Researcher: The target is a HIT domain-containing protein from Bacillaceae: MMGNPSIGCLGCRLANNQEKSHMIFEDSFVTCLLDHKPFNEGHLLILPKAHIVEIDEFDTEHILAVMNAAKLMTKAVKTLFIPDGVTLSQNGGMFNELTHFHMHIVPRYKEECFGDFYTQIPEYAENDDVLAATAQKMRRVIQQMSL

The starting binder is a nanobody: EVQLVESGGGLVQPGGSLRLSCAASGRTSSPIAMAWFRQAPGQEREFVAGIRLNGDTTLYADSVRGRFTNSRDNSKNTLYLQMNSLRAEDTAVYYCAAAVVIVGLKESYVELYQYWGQGTLVTVSS

Structure prediction before any mutation:
């Protein structure tokens, strides 16, 4: 069941500009921001602004907004990083530590093993200046596509 | 698309007050940010005040902080700018702007906003 944003939910605060983040795209339904522990540069998250936990809770309007953002973010990632592939994933239930729906978009490279995204968890958050620089590059590419 | 119509401009004495209104209409997505900009003759458009509509976050230019207040009536889809303690330097055409998509830019940047009104003139003069 979709709900109104909740101040007690970190995902809601991130999606609604109530928590510091490296935001790269926002419309009335979704926010896209960089993961603070990226697997590769450009690893980003798509979050609905409504309080939604599982994929089967979306109405049509909100799920379309998420998927349209996924198309746009994938094009941006491909343009900027020229990866060998792109992983789109969403973890539900006990594997959703944020307890708010979020879809990962991750640039992938041929040197990686398939499962590395799930098994090689970064130990530390990425440097804020590095994330800010990545976000600036992503915003520039996305703005050119939105024109 | 969003159509913006400003009103409330006029002639006022220094120290006086005015309230500007910006009515938003259209069939497109609701704005997620709105702002006021102003332009005096021979000058570039200058950010005055902006508001994020879901976050209740308001940003003011330093020159107007403490004197101007943004507010919104969601039931009428209207943005207001309450201008108090007006000065001659506040004389300008005031423009309402709206964004339906944000790509990381600050609310003070003209490039953030996709839709603009025609403007309303405010003259502060004895």
């Amino acid at each position: 069941m979709m709900g109104n944003p909740s101040i007690g939910c970190l995902g809601c605060r991130l999606a609604n500009n109530q928590e510091k983040s490296h935001m790269i795209f926002e419309d009335s339904f979704v926010t896209c921001l960089l993961d603070h522990k990226p697997f590769n540069e450009g690893h980003l998250l798509i979050l609905p602004k409504a309080h939604i936990v599982e994929i089967d809770e979306f109405d049509t309007e909100h799920i379309l907004a998420v998927m349209n953002a996924a198309k746009l973010m994938t094009k941006a990632v491909k343009t900027l990083f020229i990866p060998d592939g792109v992983t789109l994933s969403q973890n539900g239930g006990m594997f959703n530590e944020l307890t708010h729906f979020h879809m990962h978009i991750v640039p992938r490279y041929k040197e990686e093993c398939f499962g590395d995204f799930y098994t090689q968890i970064p130990e530390y958050a990425e440097n804020d200046d590095v994330l800010a620089a990545t976000a600036q590059k992503m915003r520039r590419v996305i703005q050119q596509m939105s024109l | 698309e969003v159509q913006l119509v400003e009103s409330g401009g006029g002639l006022v004495q220094p120290g006086g007050s005015l309230r500007l209104s910006c009515a938003a209409s259209g069939r497109t997505s609701s704005p997620i940010a709105m702002a006021w900009f102003r332009q005096a003759p021979g000058q570039e458009r200058e950010f005055v005040a902006g508001i994020r509509l879901n976050g209740d976050t308001t940003l003011y230019a330093d020159s107007v902080r403490g004197r101007f207040t943004n507010s919104r009536d969601n039931s009428k889809n209207t943005l207001y700018l309450q201008m108090n303690s007006l000065r001659a330097e506040d004389t300008a055409v005031y423009y309402c702007a709206a964004a339906v998509v944000i790509v990381g830019l600050k609310e003070s940047y003209v490039e953030l906003y996709q839709y603009w009104g025609q403007g309303t003139l405010v003259t502060v003069s004895s």

Where do they meet?

Modeller: Numbering each chain sequentially, the site spans the target's strand from Ile24 to Asp27, nearby loops, and a helix carrying Arg139, Ile142 and Gln143. The binder's Ile102 makes a backbone-to-backbone hydrogen bond with target Glu26, while binder Val103 rests against the helix. All structures here are modelled and all binding effects predicted from them, not measured.

Researcher: What does p.Ile32Phe do in the binder's CDR1?

Modeller: Predicted binding is reduced relative to the starting design, our reference until a mutant beats it. Ile32 lies against target Glu26, Asp27 and Ser28. Phenylalanine is larger and more rigid, but the mutant cannot be placed reliably, so the cause is unclear.

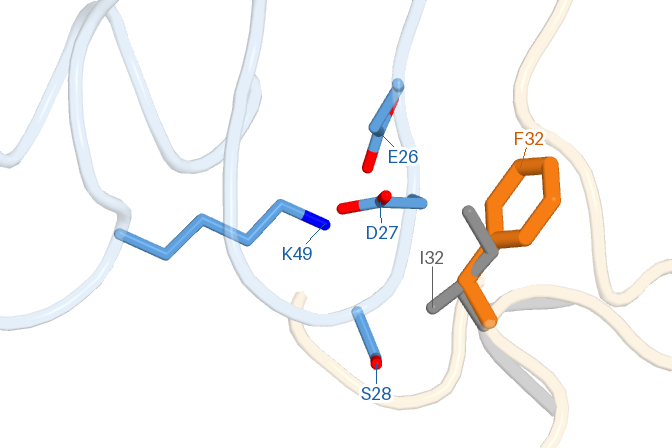
The p.Ile32Phe mutation is overlaid on the reference pose, with the old side chain gray, the new one orange, and target Glu26, Asp27, Ser28 and Lys49 blue. In every panel, a dashed line is a polar contact in that particular model; the text counts only contacts that most of the models share.

Researcher: And p.Val101Ala, in CDR3?

Modeller: It is predicted to be damaging. Val101 makes a hydrophobic contact with target Phe25. Alanine trims away two methyl groups, and how this mutant sits on the target is uncertain.

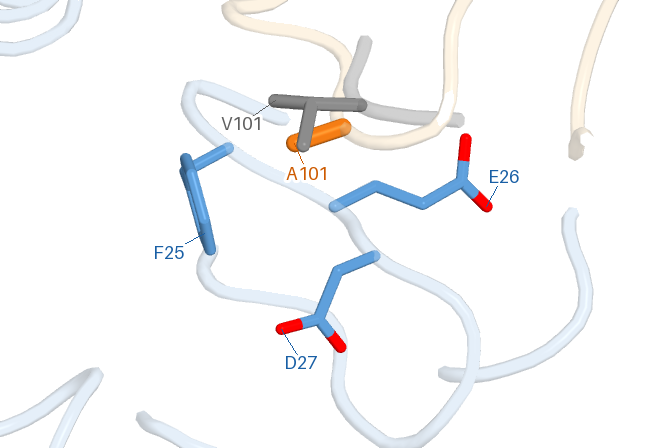
The p.Val101Ala mutation is shown with target Phe25, Glu26 and Asp27.

Researcher: What about p.Arg52Tyr in CDR2?

Modeller: The predicted effect is negative. Arg52 forms a salt bridge with target Glu26, which neutral tyrosine cannot replace. That is a plausible cause, although no dependable binding arrangement emerges.

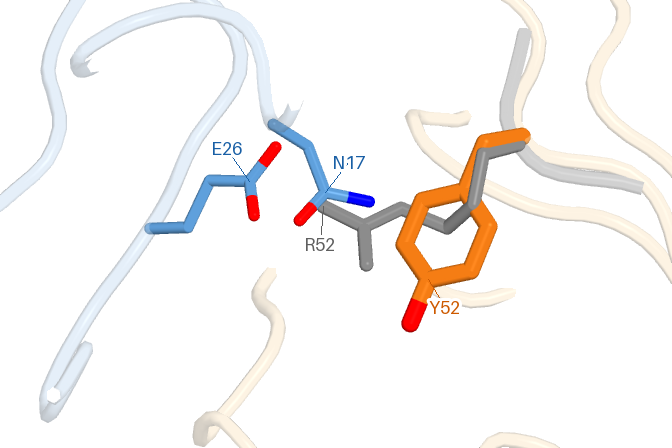
The p.Arg52Tyr mutation is overlaid on the reference pose beside target Asn17 and Glu26.

Researcher: How does p.Ile32Arg + p.Asn54Glu + p.Gly55Leu + p.Val101Asn fare?

Modeller: It is expected to be a weaker binder. Ile32 and Val101, both hydrophobic residues on the target strand, become polar. In CDR2, Asn54 only grazes target Asn16, Gln18 and Lys49, and Gly55 has no lasting contact. With the mutant's placement unresolved, no single mutation can be blamed.

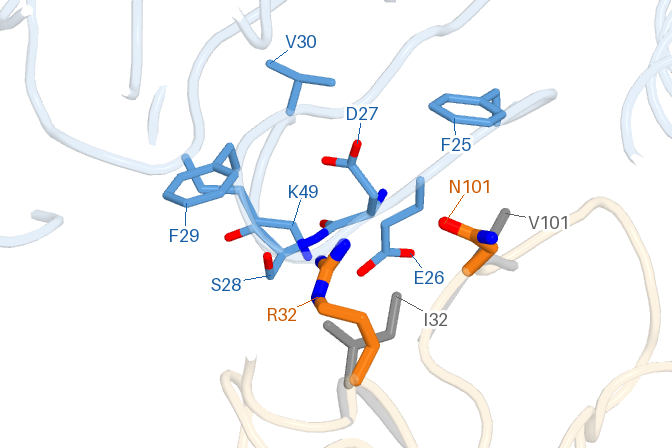
The p.Ile32Arg + p.Val101Asn mutations are overlaid on the reference pose near target Phe25 through Val30 and Lys49.

Researcher: What happens with p.Leu112Gln in CDR3?

Modeller: Predicted binding is improved, and this becomes the reference. Neither side chain consistently touches the target, and binder Val103 actually loses contact with target Arg139 and Ile142. Polar glutamine may suit the loop better, but the contacts do not explain the gain.

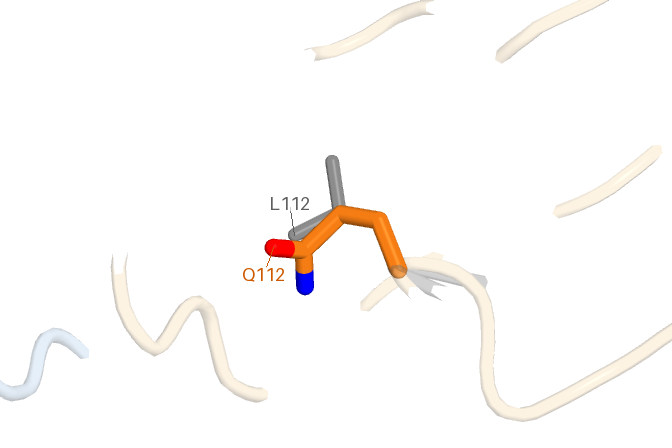
The p.Leu112Gln mutation is shown with no target residue close enough to draw.

Researcher: On that background, what of p.Arg52Lys + p.Asn54Ser + p.Val103Ile + p.Gln114Gly?

Modeller: Predicted binding is greatly reduced. In the reference, binder Arg52 meets target Asn17 and Glu26, Asn54 hydrogen-bonds to target Asn16, Val103 touches target Gln143, and Gln114 touches target Leu147. Lysine keeps the charge but lacks arginine's broad, flat tip, and glycine removes a side chain. Either could matter, but the new contacts cannot be established.

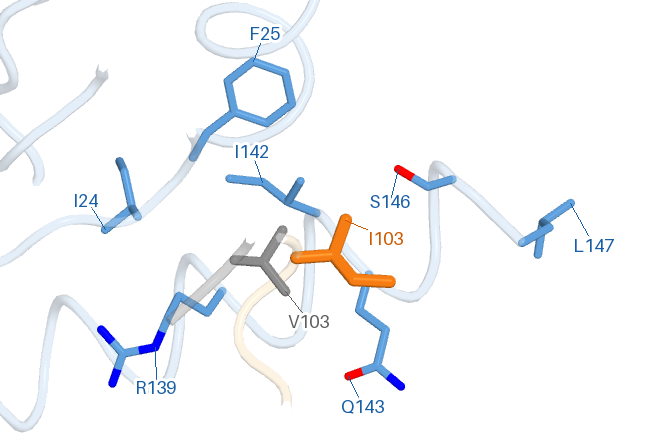
The p.Val103Ile mutation is shown among target residues including Ile24, Arg139, Ile142 and Gln143.

Researcher: And p.Gln114Met alone?

Modeller: The predicted effect is strongly negative. Gln114, in CDR3, lies against target Leu147. Methionine might seem a natural partner for leucine, yet the mutant finds no convincing placement. The polar amide may matter in this background.

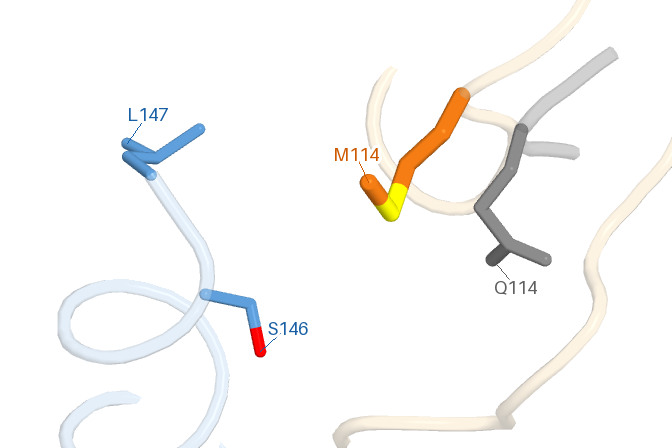
The p.Gln114Met mutation is shown beside target Ser146 and Leu147.

Researcher: What about p.Ile32Ala + p.Arg52Ile + p.Asn54Ser + p.Gly104Lys?

Modeller: This is expected to be a much weaker binder. It shrinks the side chain over target Glu26 to Ser28, removes the charge paired with Glu26, and shortens the partner of target Asn16. It also puts a long lysine where CDR3's Gly104 skims target Met23 and Arg139. The resulting geometry is uncertain, and these effects cannot be separated.

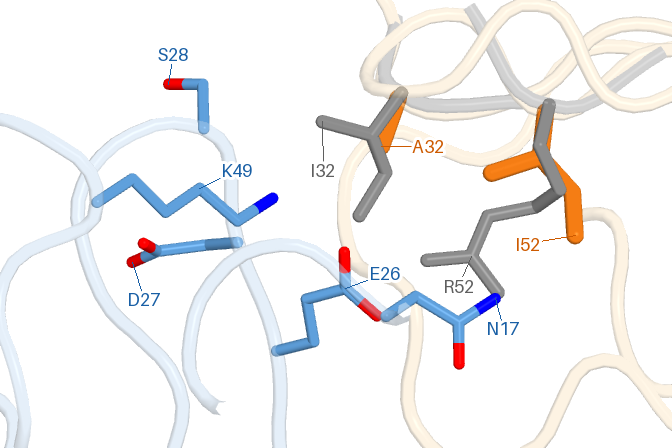
The p.Ile32Ala + p.Arg52Ile mutations are overlaid on the reference pose with target Asn17, Glu26, Asp27, Ser28 and Lys49.

Researcher: How does p.Ile32Phe + p.Gly55Asp + p.Val101Ala + p.Lys106Glu fare?

Modeller: Predicted binding is greatly improved, and all four mutations join the reference. Phe32 keeps isoleucine's contacts and also reaches target Lys49. Ala101 touches target Asp27 as well as Phe25. Asp55 brushes target Asn17, where glycine had no regular partner, while position 106 in CDR3 has no lasting contact before or after. Binder Val103 gains target Ile24, Arg139 and Ile142, although Ile102 leaves target Met23.

The mutations at 32 and 101 are each predicted to be damaging alone in the starting design. Perhaps the larger ring and smaller alanine accommodate each other, or they depend on the other changes. This mutant cannot assign the credit.

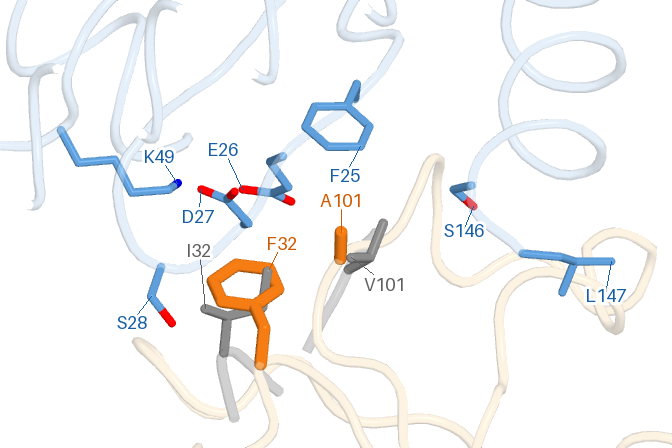
The p.Ile32Phe + p.Val101Ala mutations are shown with target residues including Phe25 through Ser28 and Lys49.

Researcher: What does p.Ser108Arg do in CDR3?

Modeller: It is predicted to be highly damaging. Ser108 lightly contacts target Gln143, whereas arginine finds no stable partner and the binder shifts. Binder Phe32, Ile102 and Val103 lose their packing against target Lys49, Glu26 and Ile24, respectively. Binder Arg52 also approaches Lys49, where the positive charges may repel. New hydrogen bonds, from binder Gly104 to target Ile24 and binder Gln112 to target Gln143, apparently fail to compensate.

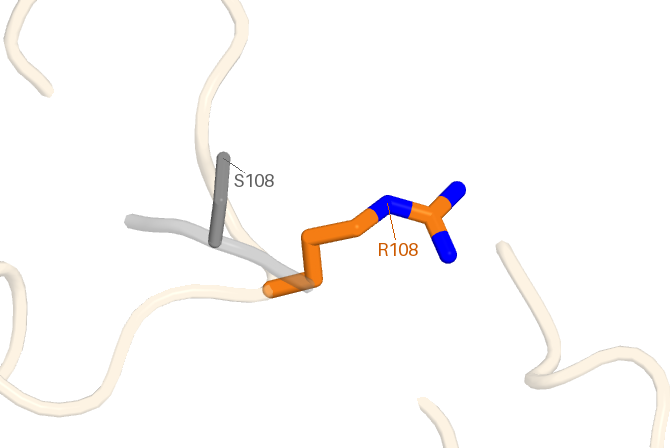
The p.Ser108Arg mutation is shown with the reference binder overlaid on the new pose and no target residue close enough to draw.

Researcher: And reverting position 55, with p.Asp55Gly?

Modeller: Predicted binding is sharply reduced. Asp55 only brushes target Asn17, yet with glycine the binder has no well-defined position. This isolates aspartate as important in this background. So slight a contact hardly explains it, but its charge or its influence on CDR2's shape might.

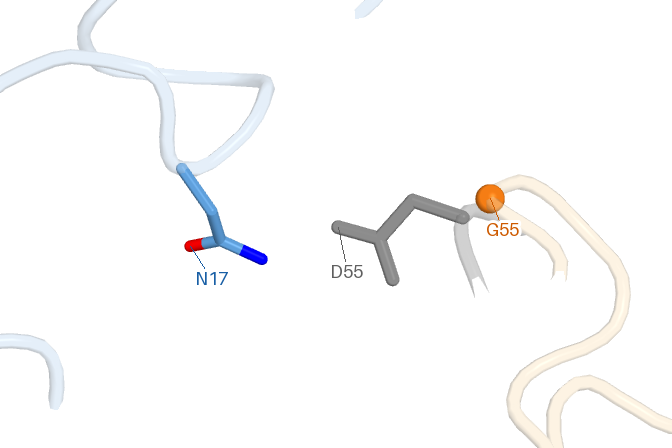
The p.Asp55Gly mutation is shown beside target Asn17.

Researcher: What of p.Ala101Leu + p.Gly104Val + p.Ser108Arg + p.Tyr109Leu?

Modeller: A much weaker binder is expected. CDR3 gains bulk at Ala101, against target Phe25 and Asp27, and at Gly104, near target Met23. It also loses the Tyr109 ring that lies on target Arg139 and Gln143. No trustworthy complex emerges, and since p.Ser108Arg is already very unfavorable alone, crowding at the other positions remains a guess.

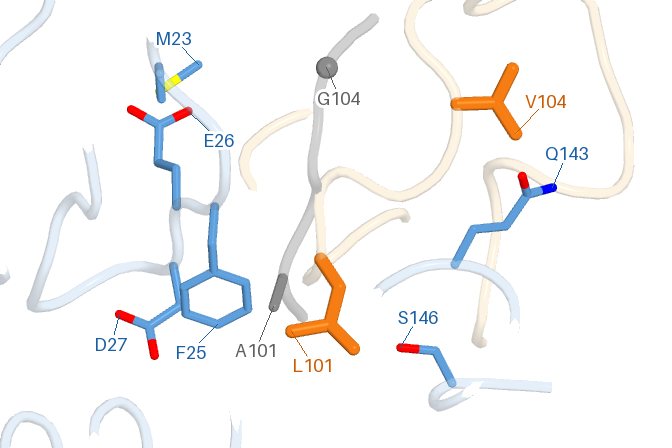
The p.Ala101Leu + p.Gly104Val mutations are shown with target residues including Met23, Phe25, Asp27 and Gln143.

Researcher: How about p.Asn54Pro?

Modeller: The predicted effect is strongly negative. Asn54 makes glancing contacts with target Asn17 and Lys49, which proline does not keep. The packing of binder Phe32, Ile102 and Val103 against target Lys49, Glu26 and Ile24 disappears too. Proline restricts the backbone and may distort CDR2.

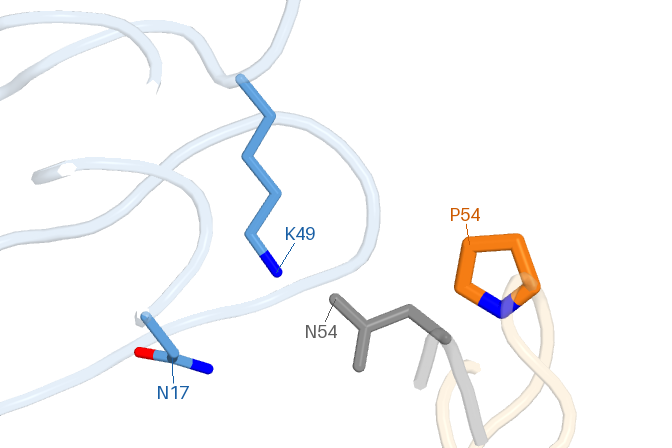
The p.Asn54Pro mutation is shown with target Asn17 and Lys49.

Researcher: And p.Arg52Ile by itself?

Modeller: Predicted binding is greatly reduced. Arginine touches target Asn17 and pairs with Glu26, while short, uncharged isoleucine holds neither. The binder shifts, giving up the same packing at 32, 102 and 103. Its Asn54 and Gly104 gain hydrogen bonds to the target backbone at Ser28 and Ile24, but these seem a poor exchange for the salt bridge.

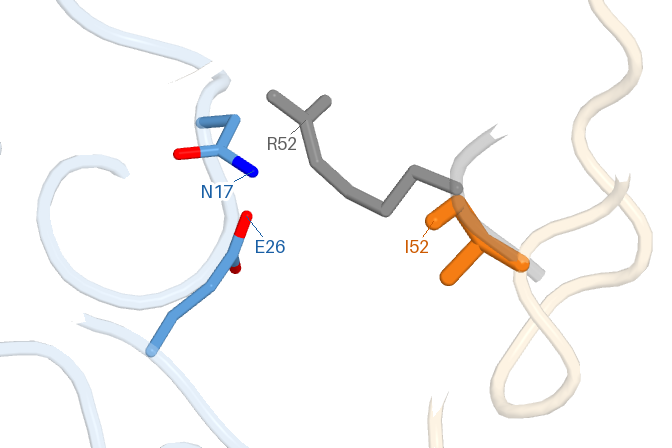
The p.Arg52Ile mutation is shown with target Asn17 and Glu26.

Researcher: What does p.Asp55Thr do?

Modeller: It is predicted to be severely damaging. The light contact with target Asn17 goes, as does that same packing at binder positions 32, 102 and 103, although Gly104 gains its backbone bond to target Ile24. Since threonine and glycine both fall short, the carboxylate may matter more than simply having a side chain.

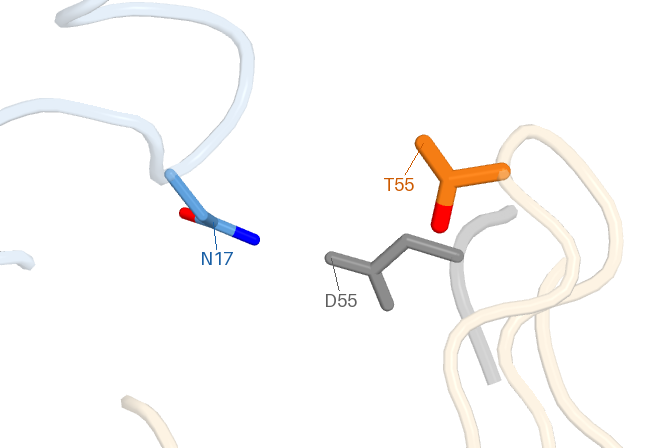
The p.Asp55Thr mutation is shown beside target Asn17.

Researcher: What about p.Phe32Leu + p.Leu53Val + p.Tyr109Ile + p.Val110Arg?

Modeller: This is expected to be a far weaker binder. Leu32 keeps target Glu26 and Asp27 but loses Ser28 and Lys49. Ile109 drops tyrosine's helix contacts, Arg110 loses valine's faint touch on target Gln143, and position 53 has no regular partner either way. The binder also moves, reducing its packing on the strand. Losing both aromatic rings is a plausible cause, though neither is isolated.

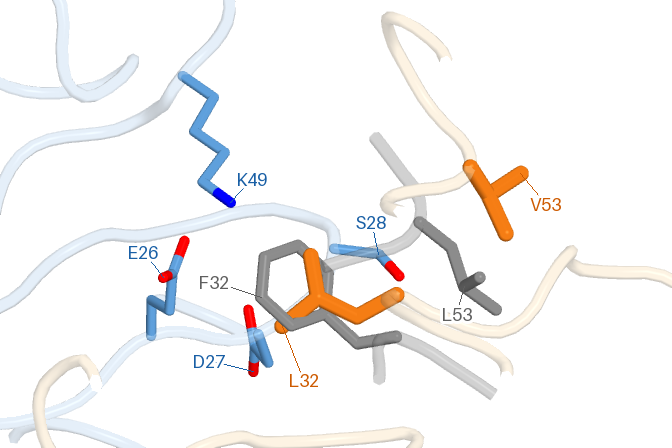
The p.Phe32Leu + p.Leu53Val mutations are shown with target Glu26, Asp27, Ser28 and Lys49.

Researcher: And p.Phe32Trp + p.Asn54Ser + p.Ala101Lys + p.Ser108Lys?

Modeller: Predicted binding is heavily reduced. Binder Phe32 and Ala101 together cover target Phe25 through Ser28, while Asn54 and Ser108 sit at the interface's fringe. Tryptophan and lysine may overfill the space along the strand, but the modelled complex is too uncertain to tell.

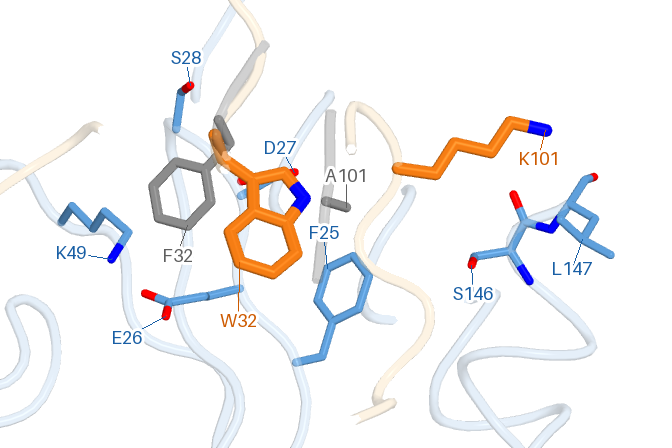
The p.Phe32Trp + p.Ala101Lys mutations are overlaid on the reference pose near target residues including Phe25 through Ser28 and Lys49.

Researcher: How does p.Arg52Leu fare?

Modeller: The predicted effect is negative, though less so than with isoleucine. Leucine stays faintly in touch with target Asn17 and Glu26, which may soften the loss. However, it cannot form the salt bridge, and binder Phe32 loses target Lys49.

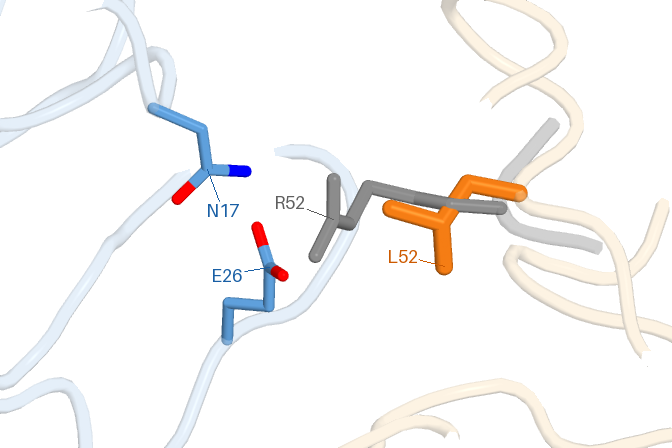
The p.Arg52Leu mutation is shown with target Asn17 and Glu26.

Researcher: Which design comes out best overall?

Modeller: The one carrying p.Ile32Phe + p.Gly55Asp + p.Val101Ala + p.Lys106Glu + p.Leu112Gln. Its predicted binding is greatly improved over the start, and its interface is modelled with confidence. Its sequence is: EVQLVESGGGLVQPGGSLRLSCAASGRTSSPFAMAWFRQAPGQEREFVAGIRLNDDTTLYADSVRGRFTNSRDNSKNTLYLQMNSLRAEDTAVYYCAAAVAIVGLEESYVEQYQYWGQGTLVTVSS

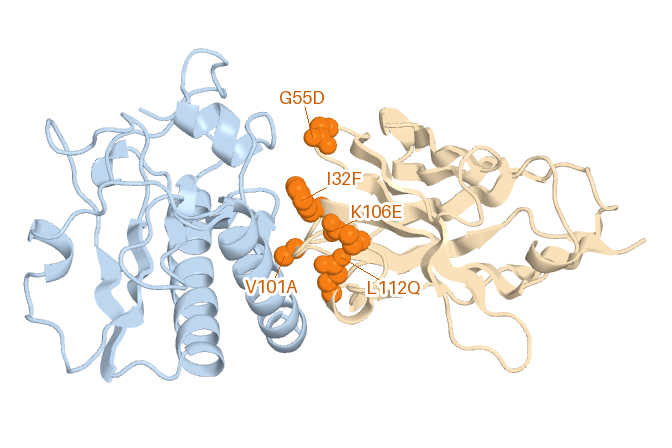
The whole final complex is shown with the target pale blue, the binder pale orange, and side chains that differ from the start as orange spheres.

Researcher: What does this target want from a binder?

Modeller: The predictions favor holding target Glu26 in two ways, through a salt bridge from Arg52 and a backbone hydrogen bond from Ile102. Around these, they favor aromatic Phe32 reaching to target Lys49 together with small Ala101 against target Phe25 and Asp27, in a background that includes Asp55. Hydrophobic Val103 links the target's strand and helix, aromatic Tyr109 covers target Arg139 and Gln143, and binder Glu111 adds a backbone hydrogen bond to Gln143.

They disfavor uncharged replacements for Arg52, proline at 54, glycine or threonine at 55, and arginine at 108, as well as methionine at 114 in the earlier background. They also favor Asp55 and Gln112 despite little or no target contact, so peripheral positions deserve attention, and each mutation is best judged in the background that will carry it.